Student: How does the starting design sit on its target, a DUF4259 domain-containing protein from Bacillales?

The target: MGAWGIKAMESDEGLDLLGVIKELLPCETVDLSELMAKLRADDFLYDETVLGLAELYLEFQENGGWDYDYEEEERSLKQVRAFTADRAALEALLQHLKDIWNDIEEGSGERDLVELWQESSSWDEWRAHVQQLMEKLDARLVQER

The starting binder, a 73-residue minibinder: MPSRRERRRRLARAFRRLIKVAERFFEYLERFMEEIRRGGGSRRIRQFFIVLRIKFRRLMRALDRFMRLLAEL

The predicted pose of the binder on its target:
């Protein structure tokens, strides 16, 4: 069991990310820099989880929240009221996506994640998704100048 | 410098992650062996192998982190 869609949040890694965020409750604010530091300290900041962070951040900005509560649980993601990020955190996130994209464009598949999706019938959809995440992050960095 | 209490907390988290990743690896290994037994096509077998390699690398990373934290204790 690994993934059930092209989004990182549709995978085991996505469920693990949700678990990390739920550990922050009842804190109502998630900060991207602090979350990335926590993931890095646990050696859980890599290609799949970076894509998941981008998805979570952008979905929160676009929708004001998430709809990932798959079960009735005491700790609900709806308690999160803000997902903040400083410029440095957004730049770091975007740079990591660009590193993934460079491997996509070179076609070498040296990154395990890229090799996996190259062999999938969903390759074109996955590539488009990564590109869209990068474009949305870049647009937010331009807007905040 | 992290406190002794903080170092023990980090070790405990690293251990729980090691167990979780190991369980995922062995679960997928069983699926891989079943696909081989079923005589799956070469493309499908390659896809299973790529996923298995990813999960193995995650397992090795989790083990290495656990061992490093244990050595610092």
């Amino acid at each position: 069991m690994g993934a059930w869609g092209i989004k990182a949040m549709e995978s085991d890694e996505g469920l693990d990310l949700l678990g990390v965020i739920k550990e922050l409750l009842p804190c109502e604010t998630v900060d991207l820099s602090e979350l990335m530091a926590k993931l890095r300290a646990d050696d859980f900041l890599y290609d799949e989880t970076v894509l998941g962070l981008a998805e979570l951040y952008l979905e929160f900005q676009e929708n004001g929240g998430w709809d990932y509560d798959y079960e009735e649980e005491e700790r609900s993601l709806k308690q999160v009221r803000a997902f903040t990020a400083d410029r440095a955190a957004l730049e770091a996130l975007l740079q990591h996506l660009k590193d993934i994209w460079n491997d996509i464009e070179e076609g070498s598949g040296e990154r395990d994640l890229v090799e996996l999706w190259q062999e999938s019938s969903s390759w074109d959809e996955w590539r488009a998704h990564v590109q869209q995440l990068m474009e949305k992050l870049d647009a937010r960095l331009v807007q905040e100048r | 410098m992290p406190s002794r209490r903080e170092r023990r907390r980090r070790l405990a988290r690293a251990f729980r992650r090691l167990i979780k990743v190991a369980e995922r690896f062995f679960e997928y290994l069983e699926r891989f062996m079943e696909e081989i037994r079923r005589g799956g096509g070469s493309r499908r077998i390659r896809q299973f192998f790529i996923v298995l390699r990813i999960k193995f690398r995650r397992l090795m990373r989790a083990l290495d982190r656990f061992m490093r934290l244990l050595a610092e204790l």

Tutor: It lays two arginine-rich helices against an acidic surface. The first faces the target's Asp12, Asp16 and Phe44. The second rests Ile50, Val51 and Ile54 on the target's Leu116, with arginines reaching nearby carboxylates. All structures and binding changes here are computed, not measured.

Student: Take Arg17 to Phe, Val51 to Ile and Arg57 to Lys. On the target, Arg17 touches Asp16, Phe44 and Tyr46, Val51 meets Leu116, and Arg57 pairs with Asp112. Do these swaps strengthen binding?

Tutor: Yes, predicted binding strengthens, and this becomes the working design. Phe17 lies against the target's Asp16 and Phe44, Ile51 additionally reaches Met1, and Lys57 keeps the salt bridge. Extra nonpolar contact may help, though no single swap can take the credit.

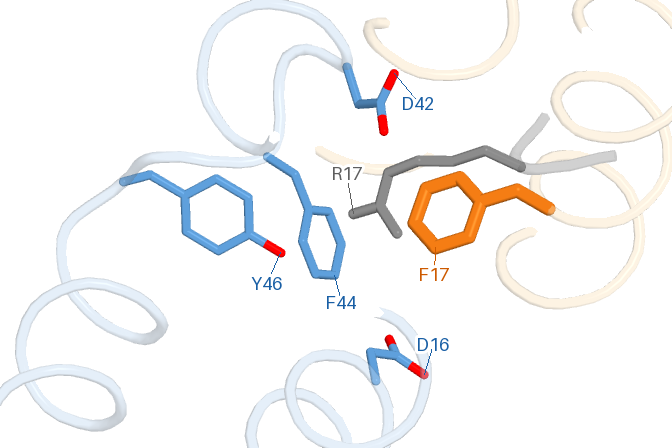
Arg17 to Phe near the target's Asp16, Phe44 and Tyr46, with the old side chain gray, the new one orange and target residues blue. Each close-up shows one of several predicted models, with close polar atoms joined by dashes; the text counts only contacts that most of the models share.

Student: Arg58, on the second helix, touches the target's Tyr46 and pairs with Glu48. How does Arg58 to Phe rank against the working design?

Tutor: About level in the predictions, so it isn't kept. The ring meets the target's Glu13, Tyr46, Glu48 and Thr49, while the binder's Lys57 leaves Asp112 for Glu48, perhaps making up for the lost charge.

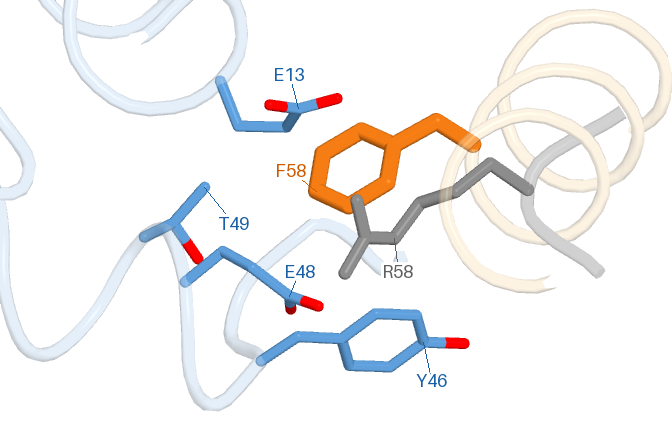
Arg58 to Phe, with the target's Glu13, Tyr46, Glu48 and Thr49.

Student: Arg61 forms a salt bridge with the target's Asp43. What happens with Arg61 to Gly?

Tutor: Predicted binding increases, and Gly61 joins the working design. It makes no lasting target contact, and the binder's Arg13 no longer sits near the target's like-charged Lys38. That relief may help, but the contacts don't really explain the gain.

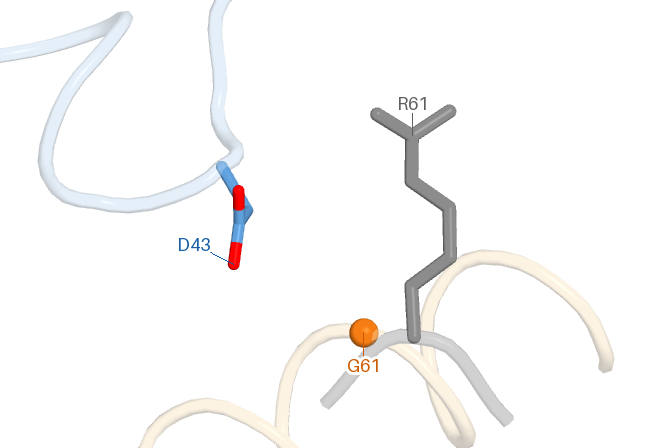
Arg61 to Gly, with the target's Asp43.

Student: Would Arg46 to Lys, Ile51 to Gln and Arg58 to Phe hurt? On the target, Arg46 pairs with Glu115 and Glu119, Ile51 touches Leu116, and Arg58 holds Tyr46 and Glu48.

Tutor: Yes, they're predicted to hurt badly. No reliable bound arrangement emerges, so there are no new contacts to show which swap is responsible.

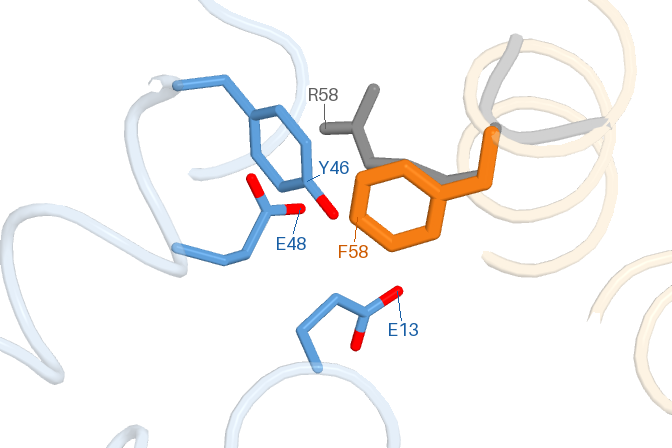
Arg58 to Phe, laid onto the earlier pose, with the target's Glu13, Tyr46 and Glu48.

Student: Is binding preserved, improved or reduced after Phe48 to Ile, Ile50 to Val and Arg53 to Trp? Phe48 has no regular target contact, Ile50 rests on the target's Glu115 and Leu116, and Arg53 bridges Asp112 and Glu115.

Tutor: Greatly reduced, by prediction, with the binder's placement left uncertain. Shortening a packing side chain while putting a bulky neutral ring between carboxylates could plausibly undo this patch.

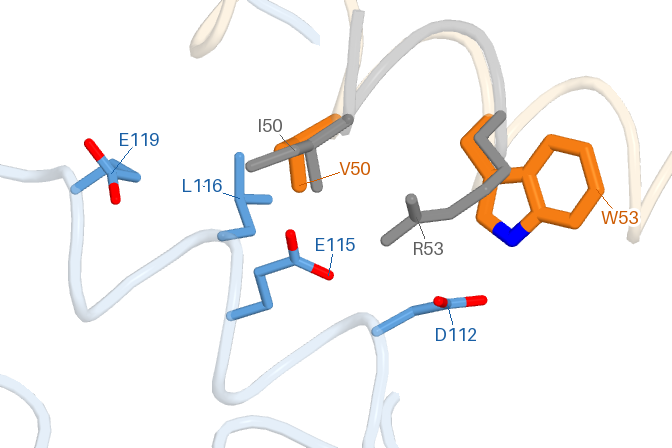
Ile50 to Val and Arg53 to Trp, laid onto the earlier pose, with the target's Asp112, Glu115, Leu116 and Glu119.

Student: Do Arg13 to Leu, Phe17 to Leu and Arg58 to Ile strengthen binding? Arg13 pairs with the target's Glu23, Phe17 covers Asp16 and Phe44, and Arg58 holds Tyr46 and Glu48.

Tutor: No, computed binding gets much weaker. Leu13 still touches the target's Glu23, Leu17 only grazes its partners, and Ile58 meets Glu13 and Tyr46. Lost salt bridges and thinner packing probably add up, and the binder's Asp64 now nears the target's Asp43, a like charge.

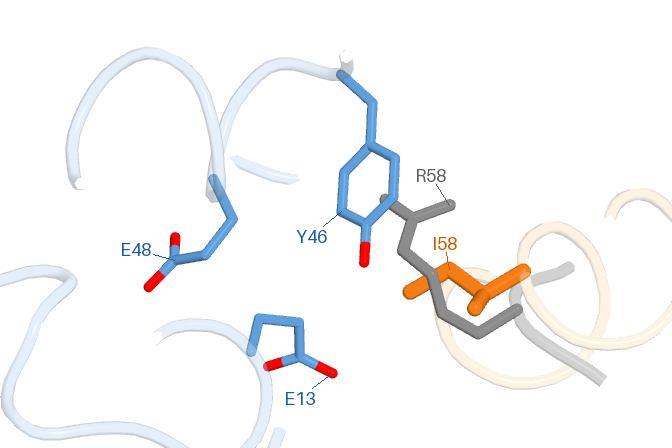
Arg58 to Ile, with the target's Glu13, Tyr46 and Glu48.

Student: Gln47 lies against the target's Glu119 and hydrogen-bonds to its backbone. Where does Gln47 to Ile rank?

Tutor: Far below the working design in predicted binding. Ile47 loses steady contact and the binder shifts, pulling Tyr28 off the target's Met1 and Gly2, and Ile51 off Leu116. Isoleucine's side chain cannot make that hydrogen bond, and apparently nothing compensates here.

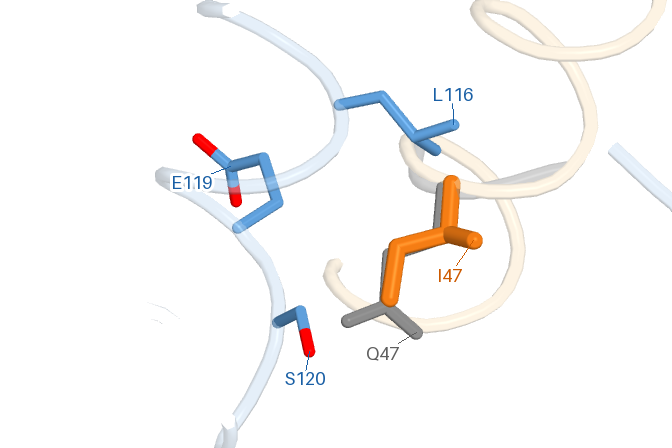
Gln47 to Ile, with the target's Leu116, Glu119 and Ser120.

Student: Arg24, on the first helix, bridges the target's Asp12 and Asp16. What follows from Arg24 to Tyr?

Tutor: Predicted binding drops sharply. Tyr24 touches the target's Asp12 and hydrogen-bonds to Asp16, but a neutral hydroxyl is probably a poor substitute for positive charge there. The binder's Asp64 also approaches the target's Asp43 again.

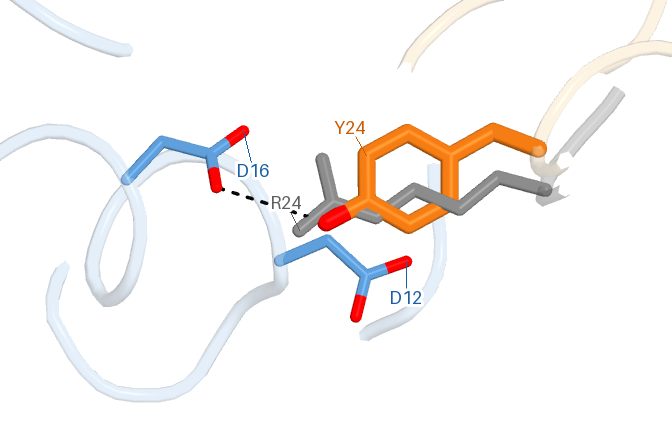
Arg24 to Tyr, with the target's Asp12 and Asp16.

Student: Would Arg43 to Thr, Gln47 to Ile, Arg58 to His and Arg65 to Asn hurt? The first two positions hold the target's Glu119, Arg58 holds Tyr46 and Glu48, and Arg65 pairs with Asp42.

Tutor: Yes, severely, according to the prediction, which finds no dependable docking. Removing positive charges all along the second helix likely weakens its attraction to this acidic face.

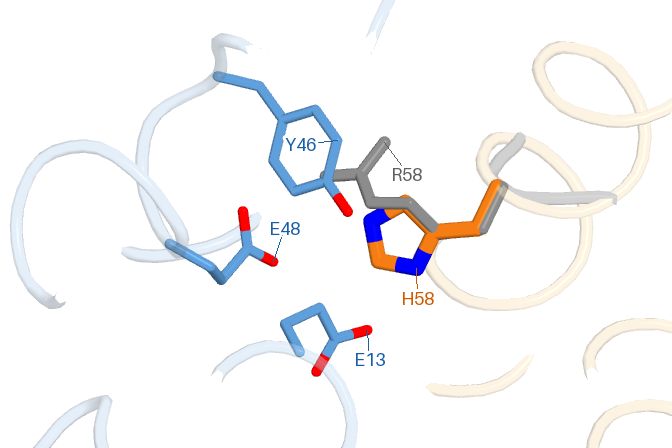
Arg58 to His, laid onto the earlier pose, with the target's Glu13, Tyr46 and Glu48.

Student: Is binding preserved after Arg24 to Lys, Gln47 to Ala and Ile50 to Met? The old residues touch, respectively, the target's Asp12 and Asp16, Glu119, and Glu115 and Leu116.

Tutor: It's predicted to be heavily reduced, and the binder has no clear placement. Lysine keeps the charge, so arginine's shape may matter, but either accompanying swap could equally be responsible.

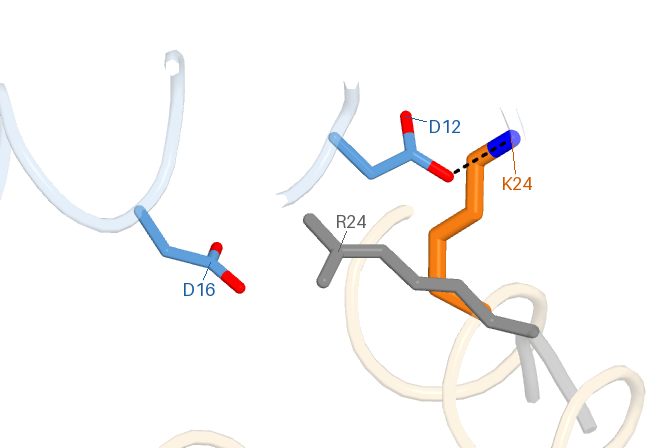
Arg24 to Lys, with the target's Asp12 and Asp16.

Student: Do Arg13 to Val, Tyr28 to Phe, Lys55 to Leu and Arg68 to Lys strengthen binding? Arg13 pairs with the target's Glu23, and Lys55 with Asp12 and Glu13. Tyr28 hydrogen-bonds to the target's backbone at Met1 and Gly2, and Arg68 at Ala41.

Tutor: No, modelled binding is far weaker. Val13 touches the target's Asp42, Phe28 stays on Met1 and Gly2, Leu55 meets Met1, and Lys68 loses contact. Nonpolar packing seems not to repay the lost hydrogen bonds and salt bridges.

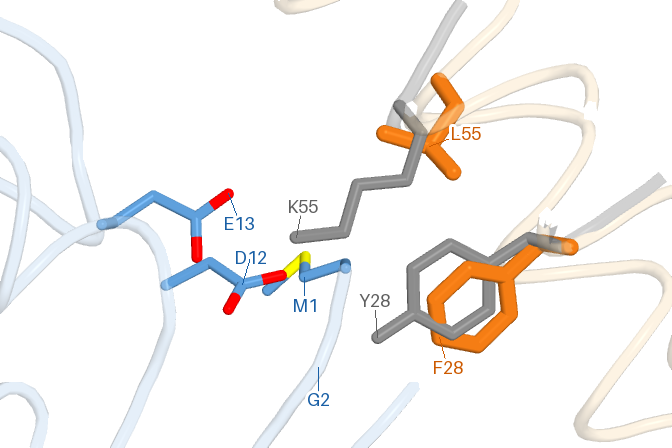
Tyr28 to Phe and Lys55 to Leu, with the target's Met1, Gly2, Asp12 and Glu13.

Student: How does Arg65 to Asn rank by itself, given that Arg65 pairs with the target's Asp42?

Tutor: Below the working design, as predicted. Asn65 still touches the target's Asp42 but forms no salt bridge, which suggests the charge contributes.

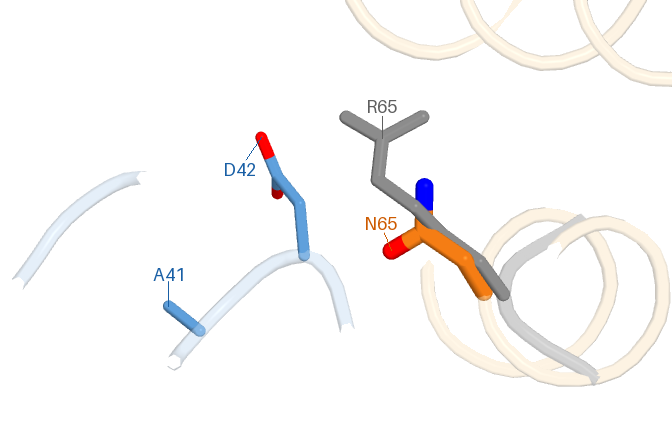
Arg65 to Asn, with the target's Ala41 and Asp42.

Student: Suppose we combine Gln47 to Ile, Phe49 to Glu, Arg58 to His and Arg65 to Asn. Phe49 has no steady partner, while the others hold the target's Glu119, Tyr46, Glu48 and Asp42. What happens?

Tutor: Expected binding falls steeply. Ile47 touches the target's Glu119, His58 meets Glu13 and Tyr46, Asn65 meets Asp42, and Glu49 stays unengaged. The binder shifts, and its Arg46 loses the bridge to Glu119. Reduced positive charge is a likely contributor.

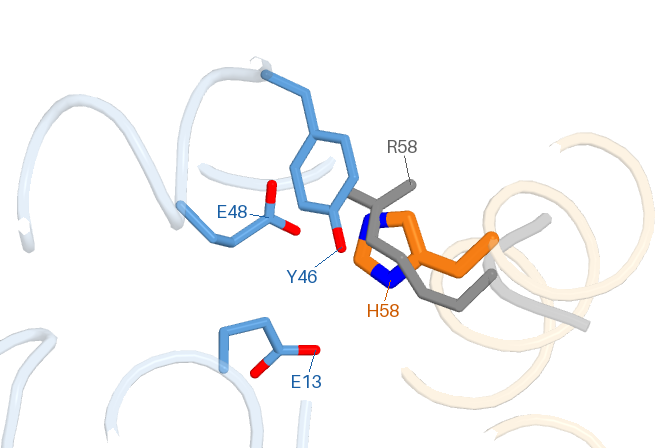
Arg58 to His, with the target's Glu13, Tyr46 and Glu48.

Student: Would Arg24 to Thr, Arg53 to Asn and Arg65 to His hurt? On the target, Arg24 pairs with Asp12 and Asp16, Arg53 with Asp112 and Glu115, and Arg65 with Asp42.

Tutor: Yes, a large loss is predicted, without a trustworthy complex. Shorter, largely neutral side chains probably give up anchors on three separate acidic patches.

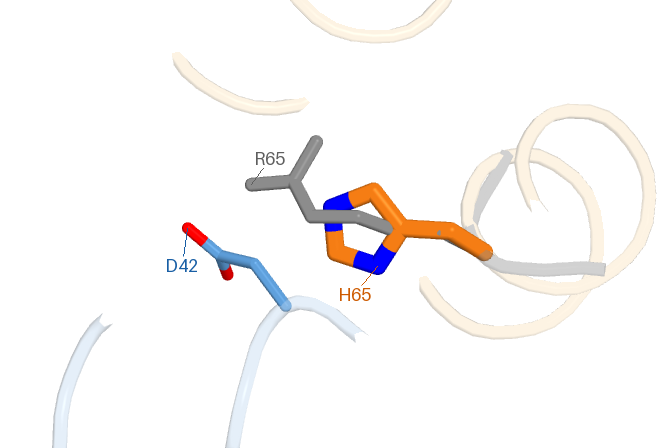
Arg65 to His, laid onto the earlier pose, with the target's Asp42.

Student: How does binding fare after Arg24 to Gly, Lys57 to Gln and Arg58 to His? Arg24 holds the target's Asp12 and Asp16, Lys57 holds Asp112, and Arg58 holds Tyr46 and Glu48.

Tutor: It's much reduced in the prediction, and no convincing fit appears. Lost charge pairing is again plausible, and glycine may also loosen the first helix.

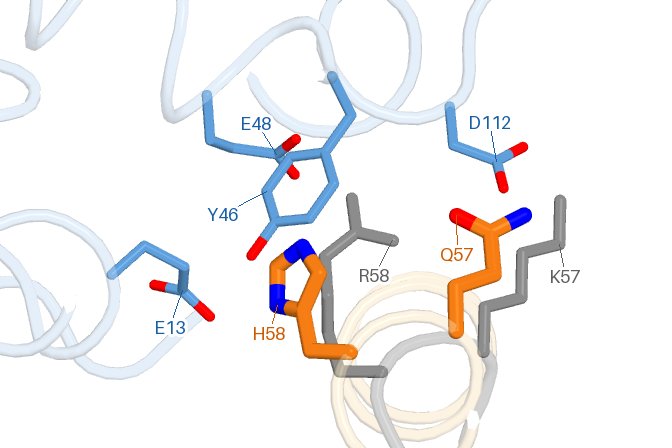
Arg58 to His and Lys57 to Gln, with the target's Glu13, Tyr46, Glu48 and Asp112.

Student: Does Arg58 to Phe alone strengthen binding now that Gly61 is present? Arg58 hydrogen-bonds to the target's Tyr46 and pairs with Glu48.

Tutor: No, predicted binding gets far weaker, with no settled position for the binder. The same swap was neutral beside Arg61, so perhaps this stretch can spare one arginine but not both.

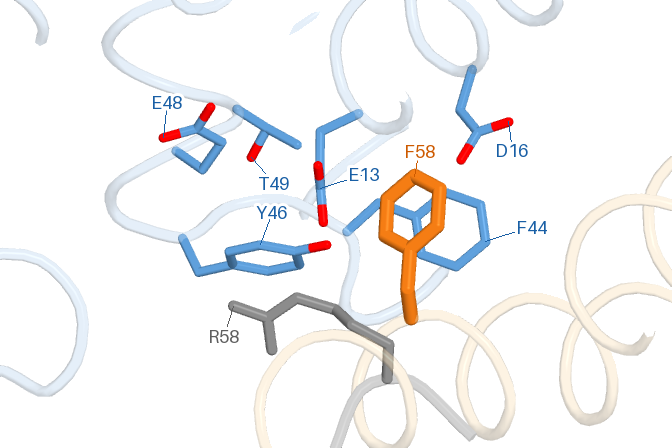
Arg58 to Phe, with the target's Glu13, Tyr46, Glu48 and neighboring residues.

Student: Where do Tyr28 to Leu, Lys55 to Tyr and Lys57 to Leu rank? Tyr28 holds the target's Met1 and Gly2, Lys55 pairs with Asp12 and Glu13, and Lys57 with Asp112.

Tutor: Far below the working design, by prediction, and the docking is unresolved. Losing the lysines' charges and Tyr28's hydrogen bonds may all contribute.

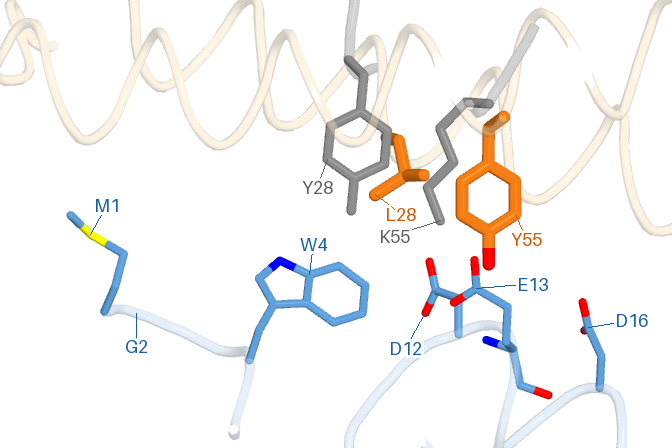
Lys55 to Tyr and Tyr28 to Leu, with the target's Met1, Gly2, Asp12, Glu13 and neighboring residues.

Student: What happens with Arg46 to Lys, Gln47 to Ile, Ile51 to Gln and Asp64 to Asn? Arg46 pairs with the target's Glu115 and Glu119, Gln47 holds Glu119, Ile51 touches Leu116, and Asp64 has no steady partner.

Tutor: Predicted binding increases, making this the working design. The binder shifts: Lys46 pairs with the target's Glu115, Ile47 rests on Glu119, and Gln51 touches Met1 and Leu116. Asn64 hydrogen-bonds to the target's Asp43 and Asp42's backbone. The binder's Arg10 gains Glu23, while Lys20 and Arg24 release Asp16. Removing a negative charge beside an acidic loop may help, but Asn64 never appears alone. Ile47 was harmful by itself, so context evidently matters.

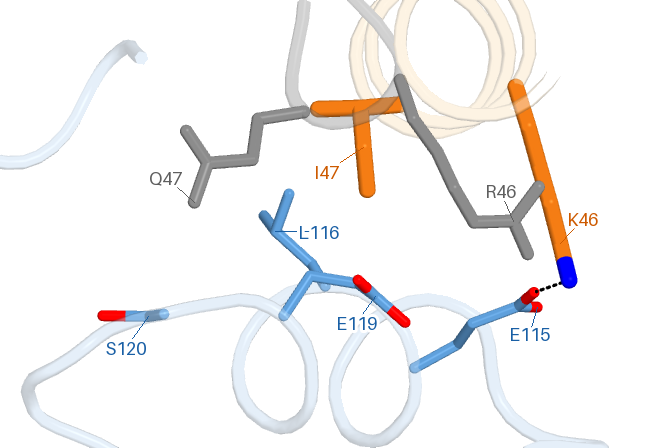
Gln47 to Ile and Arg46 to Lys, with the target's Glu115, Leu116, Glu119 and Ser120.

Student: Which design is best overall?

Tutor: That last one, predicted to bind far better than the start, with a confidently modelled interface. It carries Phe17, Lys46, Ile47, Gln51, Lys57, Gly61 and Asn64.

Its sequence: MPSRRERRRRLARAFRFLIKVAERFFEYLERFMEEIRRGGGSRRIKIFFIQLRIKFKRLMGALNRFMRLLAEL

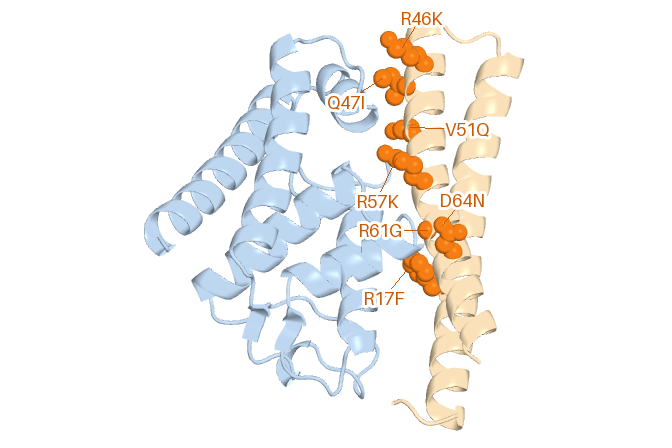
The final complex, with the target pale blue, the binder pale orange and side chains that differ from the start as orange spheres.

Student: So what does this target want from a binder?

Tutor: The predictions favor long, positive side chains facing its acids. In the final arrangement, the binder's Arg24, Lys55 and Arg58 serve the target's Asp12, Glu13 and Asp16 cluster, while Arg43, Lys46 and Arg53 serve Glu119, Glu115 and Asp112, and Lys57 reaches Glu48. Single swaps support keeping arginine at binder positions 24, 58 and 65, though position 61 does better as glycine.

Between the charges, the favored design places Phe17 on the target's Phe44, Ile50 on Leu116, hydrogen-bonding Tyr28 at Met1 and Gly2, and neutral, polar Asn64 beside Asp42 and Asp43. Those preferences rest on combined swaps and are less certain. Avoid stripping several positive charges together, trading salt bridges for nonpolar contact, or introducing Ile47 without its companion swaps.